Client: How does a nanobody grip a site that mixes charged side chains, exposed rings and a strand's bare backbone? My target is a BolA family transcriptional regulator from Pseudomonadota.

Target sequence: MIAAEIEARLRAELAPLALAIRDDSAQHAGHAGAREGGHFHVAVVSDRFTGLQRLARHRLVYHCLSDLMQRGIHALTIDARTPGESASGQA

Starting nanobody: EVQLVESGGGLVQPGGSLRLSCAASGFTFSSFLMSWVRQAPGKGLEWIGRIWSDGDTEYNPSLESLVTISRDNSKNTLYLQMNSLRAEDTATYYCARISFIESGDYATISRPVWGQGTTVTVSS

Folding the sequences together gives this model.
């Protein structure tokens, strides 16, 4: 539901090369599919972040989701990387 | 001790303009992301826009031509200018301090601190 809207928004706005969305709240209490917490972790790899400092990337992702923050997202964690910085082990 | 106090609400005629203020205390205002949100009677919350510590603004696309957000860091005050008001703009308007926290590789956004709200009534 809300996770699908997050995915659609980020794909439309950022054209990501990789996108992972985790709804941590539903797994928290052993309930499958529960939507009570609204804790989302978003990992985005996009060329749109090239030349942007980390703050600017986080602002960009947050802006893409602005109206959704009012509609069932209680907490959001953002990981925004360029393809060269991907989580493939670069330190 | 963090406080946000909105003011400037009241009755205004359709087509009119109004500037709302949000007086901030108990924190370093100039360092924080600030936002305006409204709630019409019987409706959900609607995000209006936000202003970053450096003055950069972002708006709800549906309201962008009607509103302007500004801040005066020397007065610890956030502003919302509204133009061409209509009956559907009748709402309680809230300012909010947004918890946007960077932790090295990540940013985390969590529950804002809200003001008490100021009511705007647009009445023909």

Consultant: Each feature needs its own partner. In the starting binder, Asp54 and Asp105 pair with target Arg59 and Arg54, respectively, while Arg50, Trp52 and Phe100 gather around target Tyr62. In the binder's CDR3 loop, Ala107 and Ile109 hydrogen-bond, backbone to backbone, with a target strand. Numbering is sequential along each chain, without an antibody scheme. All structures and binding outcomes here are computed predictions, not measurements.

Client: Is the R50K variant predicted to bind the target more weakly than the starting parent, or more strongly?

Consultant: Far more weakly, by the prediction. The binder's Arg50, in CDR2, rests against target Tyr62 and hydrogen-bonds to target Ser66. With lysine, no reliable complex emerges. Its shorter reach and lack of a flat guanidinium group may matter in this setting. The parent stays.

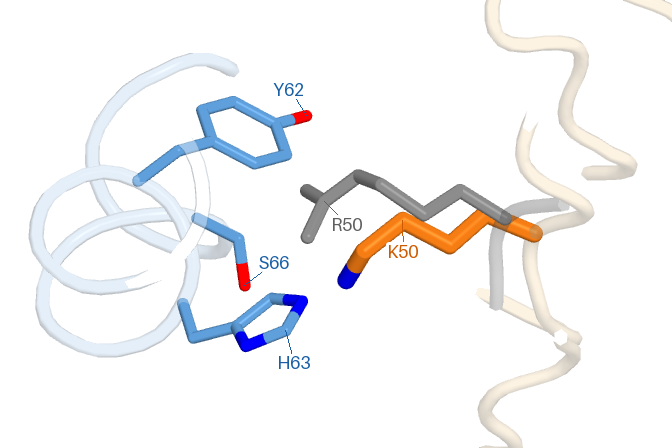
R50K, with the old side chain in gray, the new one in orange, and target Tyr62, His63 and Ser66 in blue. In every panel, a dashed line is a polar contact in that particular model; the text follows the consensus of the predictions, so the two can differ.

Client: Is W52S+E102Q something I'd regret ordering, binding-wise?

Consultant: Probably; predicted binding gets much worse. In the parent, CDR2's Trp52 covers target Arg59 and Tyr62, while CDR3's Glu102 touches target Leu55 and hydrogen-bonds to target His58. Serine gives up a broad ring and glutamine a charge. Either could hurt, but the variant has no dependable placement to inspect.

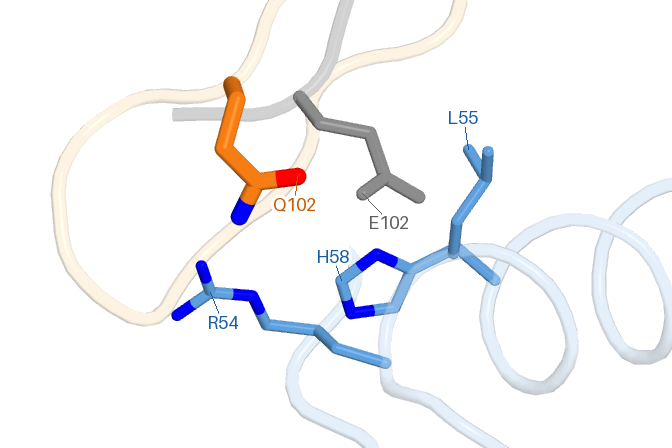
E102Q beside target Arg54, Leu55 and His58.

Client: Is D54E+Y106R likely to make the binder stickier toward the target?

Consultant: Yes, it is predicted to be stickier, and it becomes the parent. In CDR2, Glu54 keeps the salt bridge that aspartate makes with target Arg59. In CDR3, Arg106 lies against target Thr77 and Asp79 as tyrosine does, but adds a salt bridge to Asp79. Binder Leu33 also comes into contact with target Tyr62. The new charge pair is a plausible cause, though neither replacement appears alone.

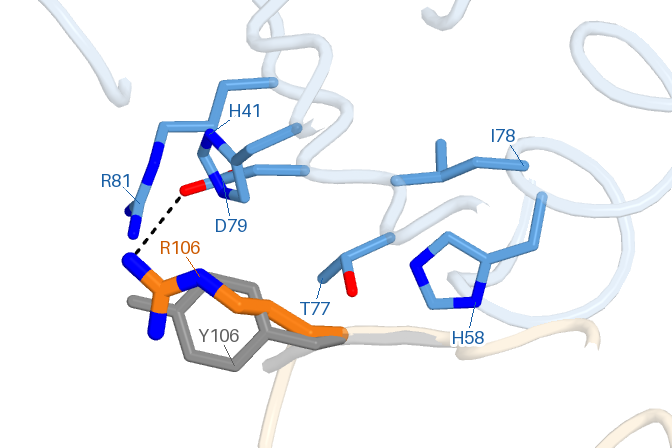
Y106R with target residues including Thr77, Ile78 and Asp79.

Client: Would the E58D+F100H variant be expected to bind less well than this parent?

Consultant: Yes, much weaker binding is predicted. CDR2's Glu58 only grazes target Arg59 and His63, whereas CDR3's Phe100 nestles against target His58, Arg59 and Tyr62. The variant finds no convincing fit. A smaller, more polar ring may cover that helix poorly, but the shortened acid could contribute too.

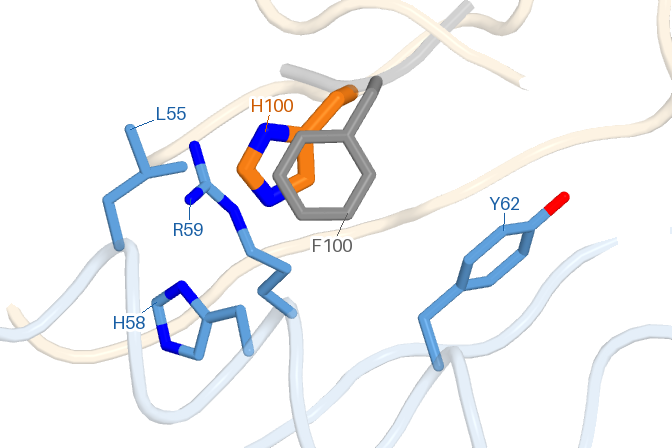
F100H among target Leu55, His58, Arg59 and Tyr62.

Client: I only have budget for variants predicted to improve binding. Does R50M qualify?

Consultant: It doesn't; computed binding drops sharply. In this parent, Arg50 leans on target Tyr62 and hydrogen-bonds to target His63 and Ser66. Methionine offers a long, flexible chain but cannot donate those bonds, which may be why no credible bound arrangement appears.

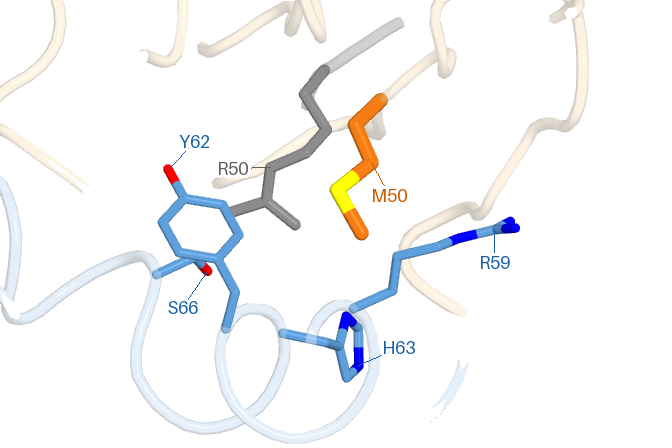
R50M near target Arg59, Tyr62, His63 and Ser66.

Client: True or false: the E58S+A107L variant is expected to bind less tightly than the parent does.

Consultant: True, it is predicted to bind far less tightly. Binder Glu58 is marginal to the parent's interface, but CDR3's Ala107 sits against target His58 and shares a backbone hydrogen bond with target Ile78. Leucine might crowd that close approach. With the variant's position uncertain and serine also present, this remains an inference.

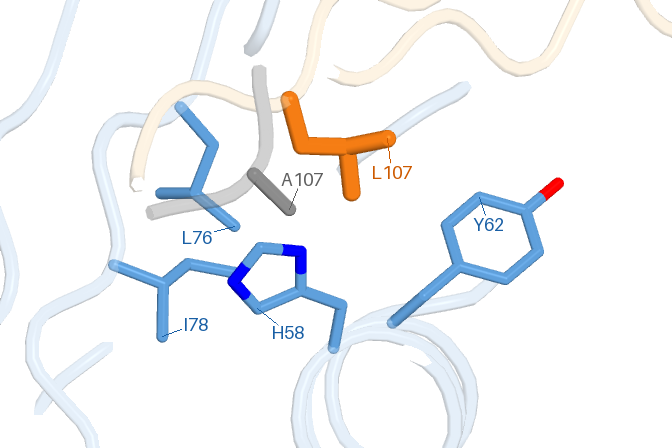
A107L with target His58, Tyr62, Leu76 and Ile78.

Client: Is R50H+E102L expected to bind more weakly than the parent, or more strongly?

Consultant: Much more weakly, by the prediction, which yields no trustworthy complex. Histidine probably cannot match binder Arg50's reach to target His63 and Ser66. Leucine could still meet target Leu55, but cannot reproduce binder Glu102's hydrogen bond to target His58. Both replacements put polar contacts at risk.

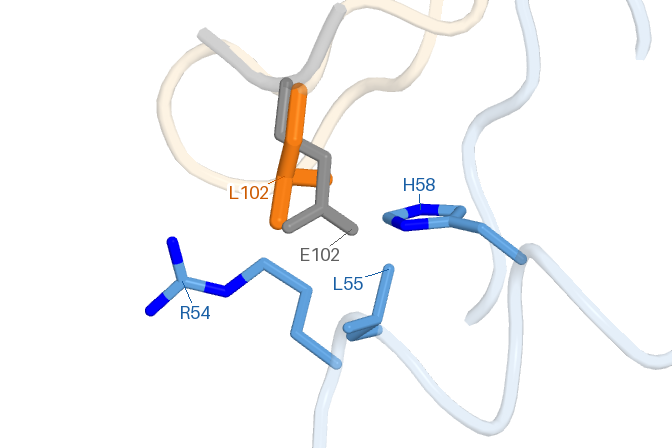
E102L facing target Arg54, Leu55 and His58.

Client: Would I regret ordering I98L, as far as binding goes?

Consultant: Probably; modelled binding gets far worse. Ile98, early in CDR3, only brushes target Tyr62, yet its isomer leaves the binder without a reliable fit. The contacts don't explain this. Perhaps isoleucine's branching near the backbone helps shape the loop.

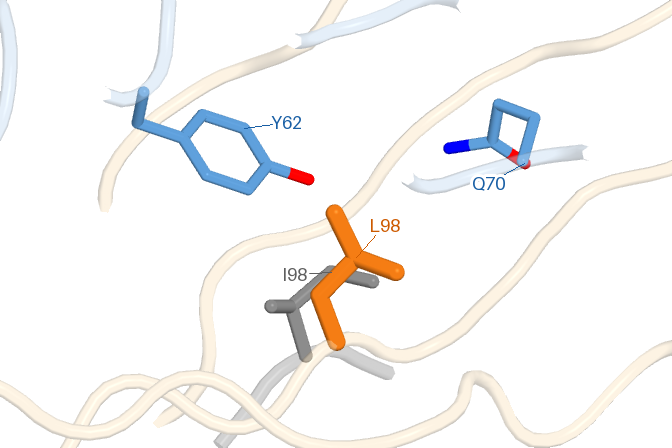
I98L near target Tyr62 and Gln70.

Client: Is F100Y+R111Y likely to make the binder stickier?

Consultant: Yes, it is expected to be stickier, and both CDR3 replacements carry forward. The parent's Arg111 touches target His74 and shares a backbone hydrogen bond with it. Tyr111 instead hydrogen-bonds to target Tyr62 and lies against target Met69, a pairing suited to a ring with a hydroxyl. Binder position 100 trades target His58, Arg59 and Tyr62 for Leu55. Elsewhere in the binder, Asp56 gains a salt bridge to target Arg59, Ser110 meets target Ala75, and Ile109 loses its packing against target Leu76. This comparison cannot divide the credit.

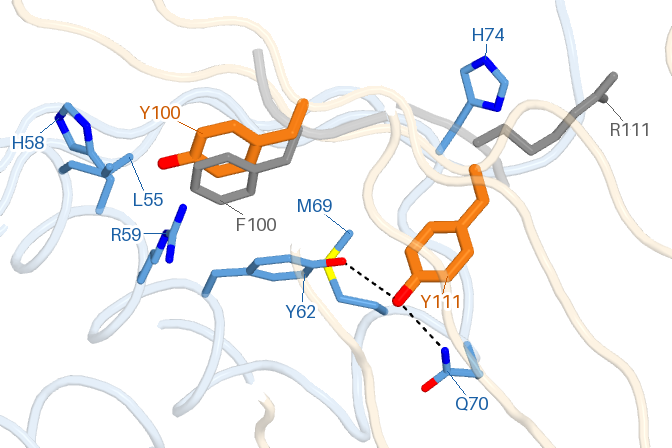
R111Y and F100Y with target residues including Leu55, Tyr62, Met69 and His74.

Client: Would I98F+A107L be expected to bind less well than the new parent?

Consultant: Yes, far weaker binding is predicted, with no clear docking geometry. Binder Ile98 skims target Tyr62, and binder Ala107 lies close to target His58 and Ile78. Both replacements add bulk to CDR3 and might distort it. Size cannot be the whole story at position 98, since leucine also fares badly there.

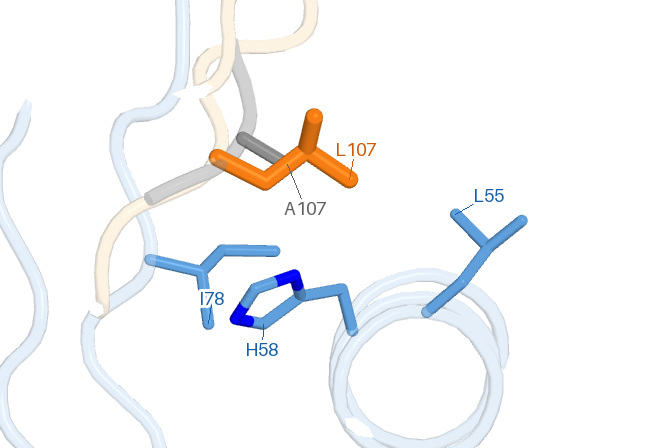
A107L beside target Leu55, His58 and Ile78.

Client: With my budget limited to predicted gains in binding, does T108N+S110Q qualify?

Consultant: It doesn't; predicted binding falls steeply. These CDR3 residues run along the target strand, Thr108 hydrogen-bonding to target Thr77 and Ser110 touching target Ala75. The longer amides remain polar but may not fit that spacing. The variant's placement is too uncertain to tell.

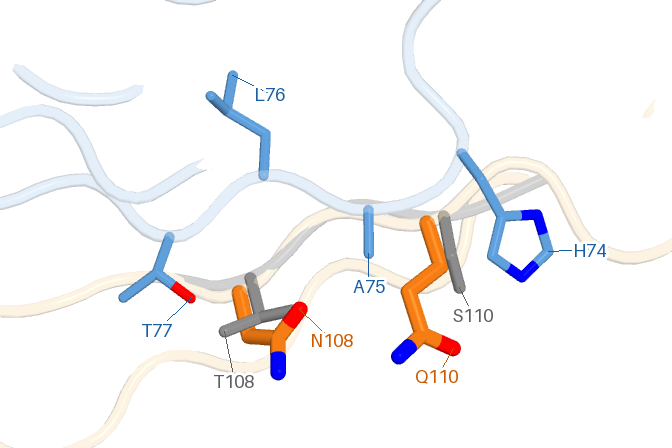
S110Q and T108N along target His74, Ala75, Leu76 and Thr77.

Client: True or false: the Y111R variant is predicted to bind less tightly than the parent.

Consultant: True, computed binding is much weaker. Binder Arg111 returns to target His74, giving up tyrosine's hydrogen bond to target Tyr62 and its contact with target Met69. Binder Ser110 also loses target Ala75. This single reversal shows that Tyr111 matters in this parent, presumably by tying CDR3 to those helical residues. Tyrosine stays.

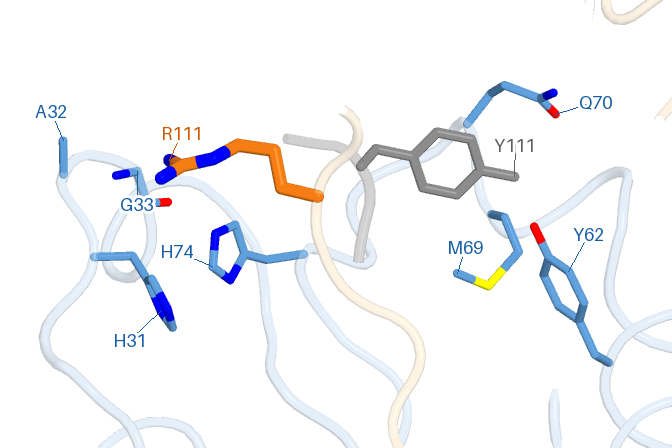
Y111R with target residues including Tyr62, Met69, Gln70 and His74.

Client: Would R50K, made on the current parent, be expected to bind more weakly or more strongly?

Consultant: More strongly, the prediction says, so this variant becomes the parent. Binder Lys50 keeps arginine's contact with target Tyr62 and its hydrogen bond to target Ser66. The differences lie around it: binder Glu58 gains a hydrogen bond to target His63, binder Tyr100 reaches target Tyr62, and framework Trp47 shifts from target His63 to Asp67. The same replacement is strongly disfavored in the starting design, so the intervening changes may let the interface settle differently around lysine.

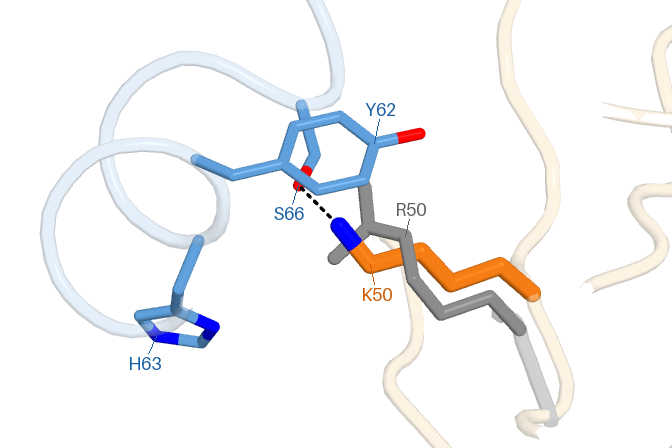
R50K next to target Tyr62, His63 and Ser66.

Client: Is E54Y+T108D an order I'd regret, binding-wise?

Consultant: Probably; expected binding is far worse, and no dependable complex forms. Tyrosine cannot keep binder Glu54's salt bridge to target Arg59. Aspartate puts a charge where binder Thr108 hydrogen-bonds to target Thr77, and it generally suits strands less well than threonine. Either could be responsible.

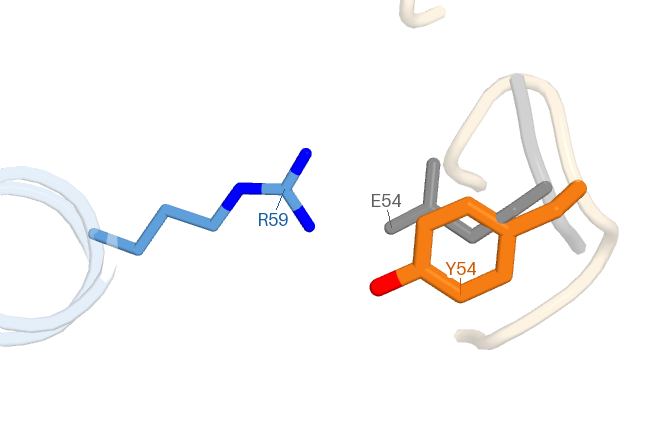
E54Y laid onto the parent's pose, beside target Arg59.

Client: Is Y100N likely to make the binder stickier toward the target?

Consultant: No, it is predicted to be much less sticky, with no well-defined fit. Binder Tyr100 spans target Leu55 and Tyr62, and asparagine is probably too small and polar to cover them. That agrees with the earlier histidine variant, although that one carries a second replacement.

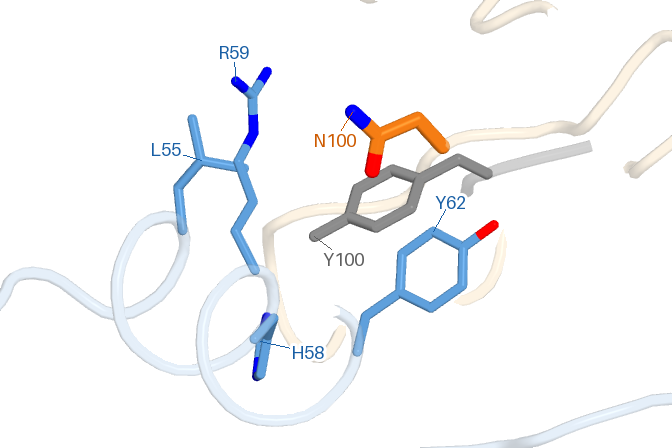
Y100N laid onto the parent's pose, with target Leu55, His58, Arg59 and Tyr62.

Client: Would A107L+S110T be expected to bind less well than the parent?

Consultant: Yes, much weaker binding is predicted. The local contacts survive: binder Leu107 still touches target His58 and bonds to the backbone of target Ile78, and binder Thr110 still meets target Ala75. However, binder Glu102 loses its hold on target Leu55 and His58, hydrogen bond included. Leucine may displace that part of the loop. Every variant containing A107L fares badly, but none isolates it.

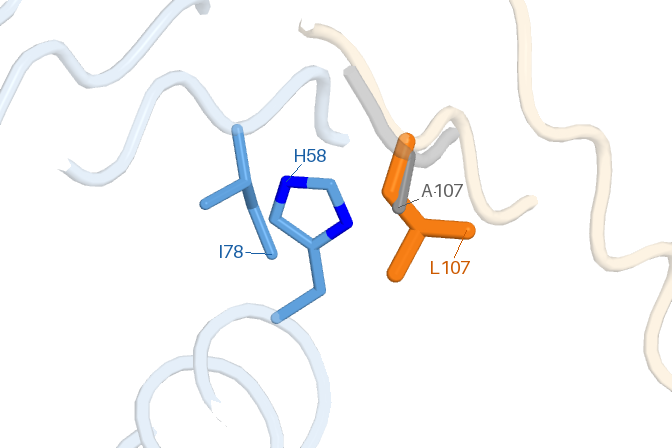
A107L against target His58 and Ile78.

Client: Which design comes out best overall?

Consultant: The one carrying R50K+D54E+F100Y+Y106R+R111Y. It is predicted to bind far better than the start, with moderate confidence in its modelled interface.

Final sequence: EVQLVESGGGLVQPGGSLRLSCAASGFTFSSFLMSWVRQAPGKGLEWIGKIWSEGDTEYNPSLESLVTISRDNSKNTLYLQMNSLRAEDTATYYCARISYIESGDRATISYPVWGQGTTVTVSS

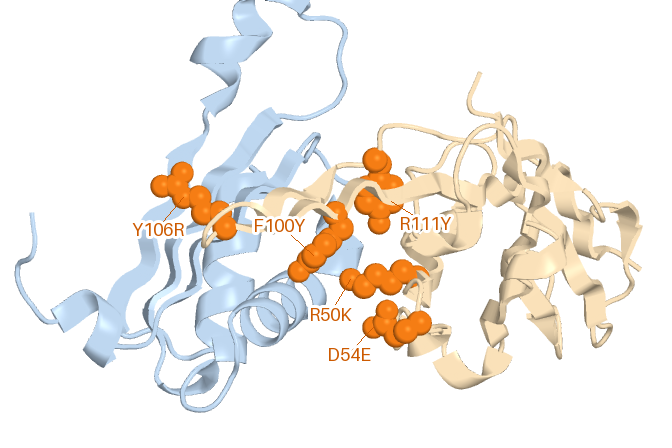
The whole final complex, with the target pale blue, the binder pale orange, and side chains that differ from the start as orange spheres.

Client: So what does this target want from a binder?

Consultant: Along the target strand, the predictions favor backbone pairing by binder Ala107 and Ile109, with compact side chains at 107, 108 and 110. They also favor complementary charges: binder Arg106 opposite target Asp79, and an acid at binder position 54 opposite target Arg59. These side-chain preferences rest on paired replacements, as does the case for keeping binder Trp52 against target Arg59 and Tyr62, and binder Glu102 at target His58.

Single replacements give firmer guidance around target Tyr62. There the predictions favor a binder with tyrosine at 111, a large aromatic ring at 100, isoleucine at 98 and a long, positive hydrogen-bond donor at 50, where the choice of lysine or arginine depends on the rest of the design. They argue against shrinking the aromatic cover, removing the charge at 50 or adding bulk along the paired strand.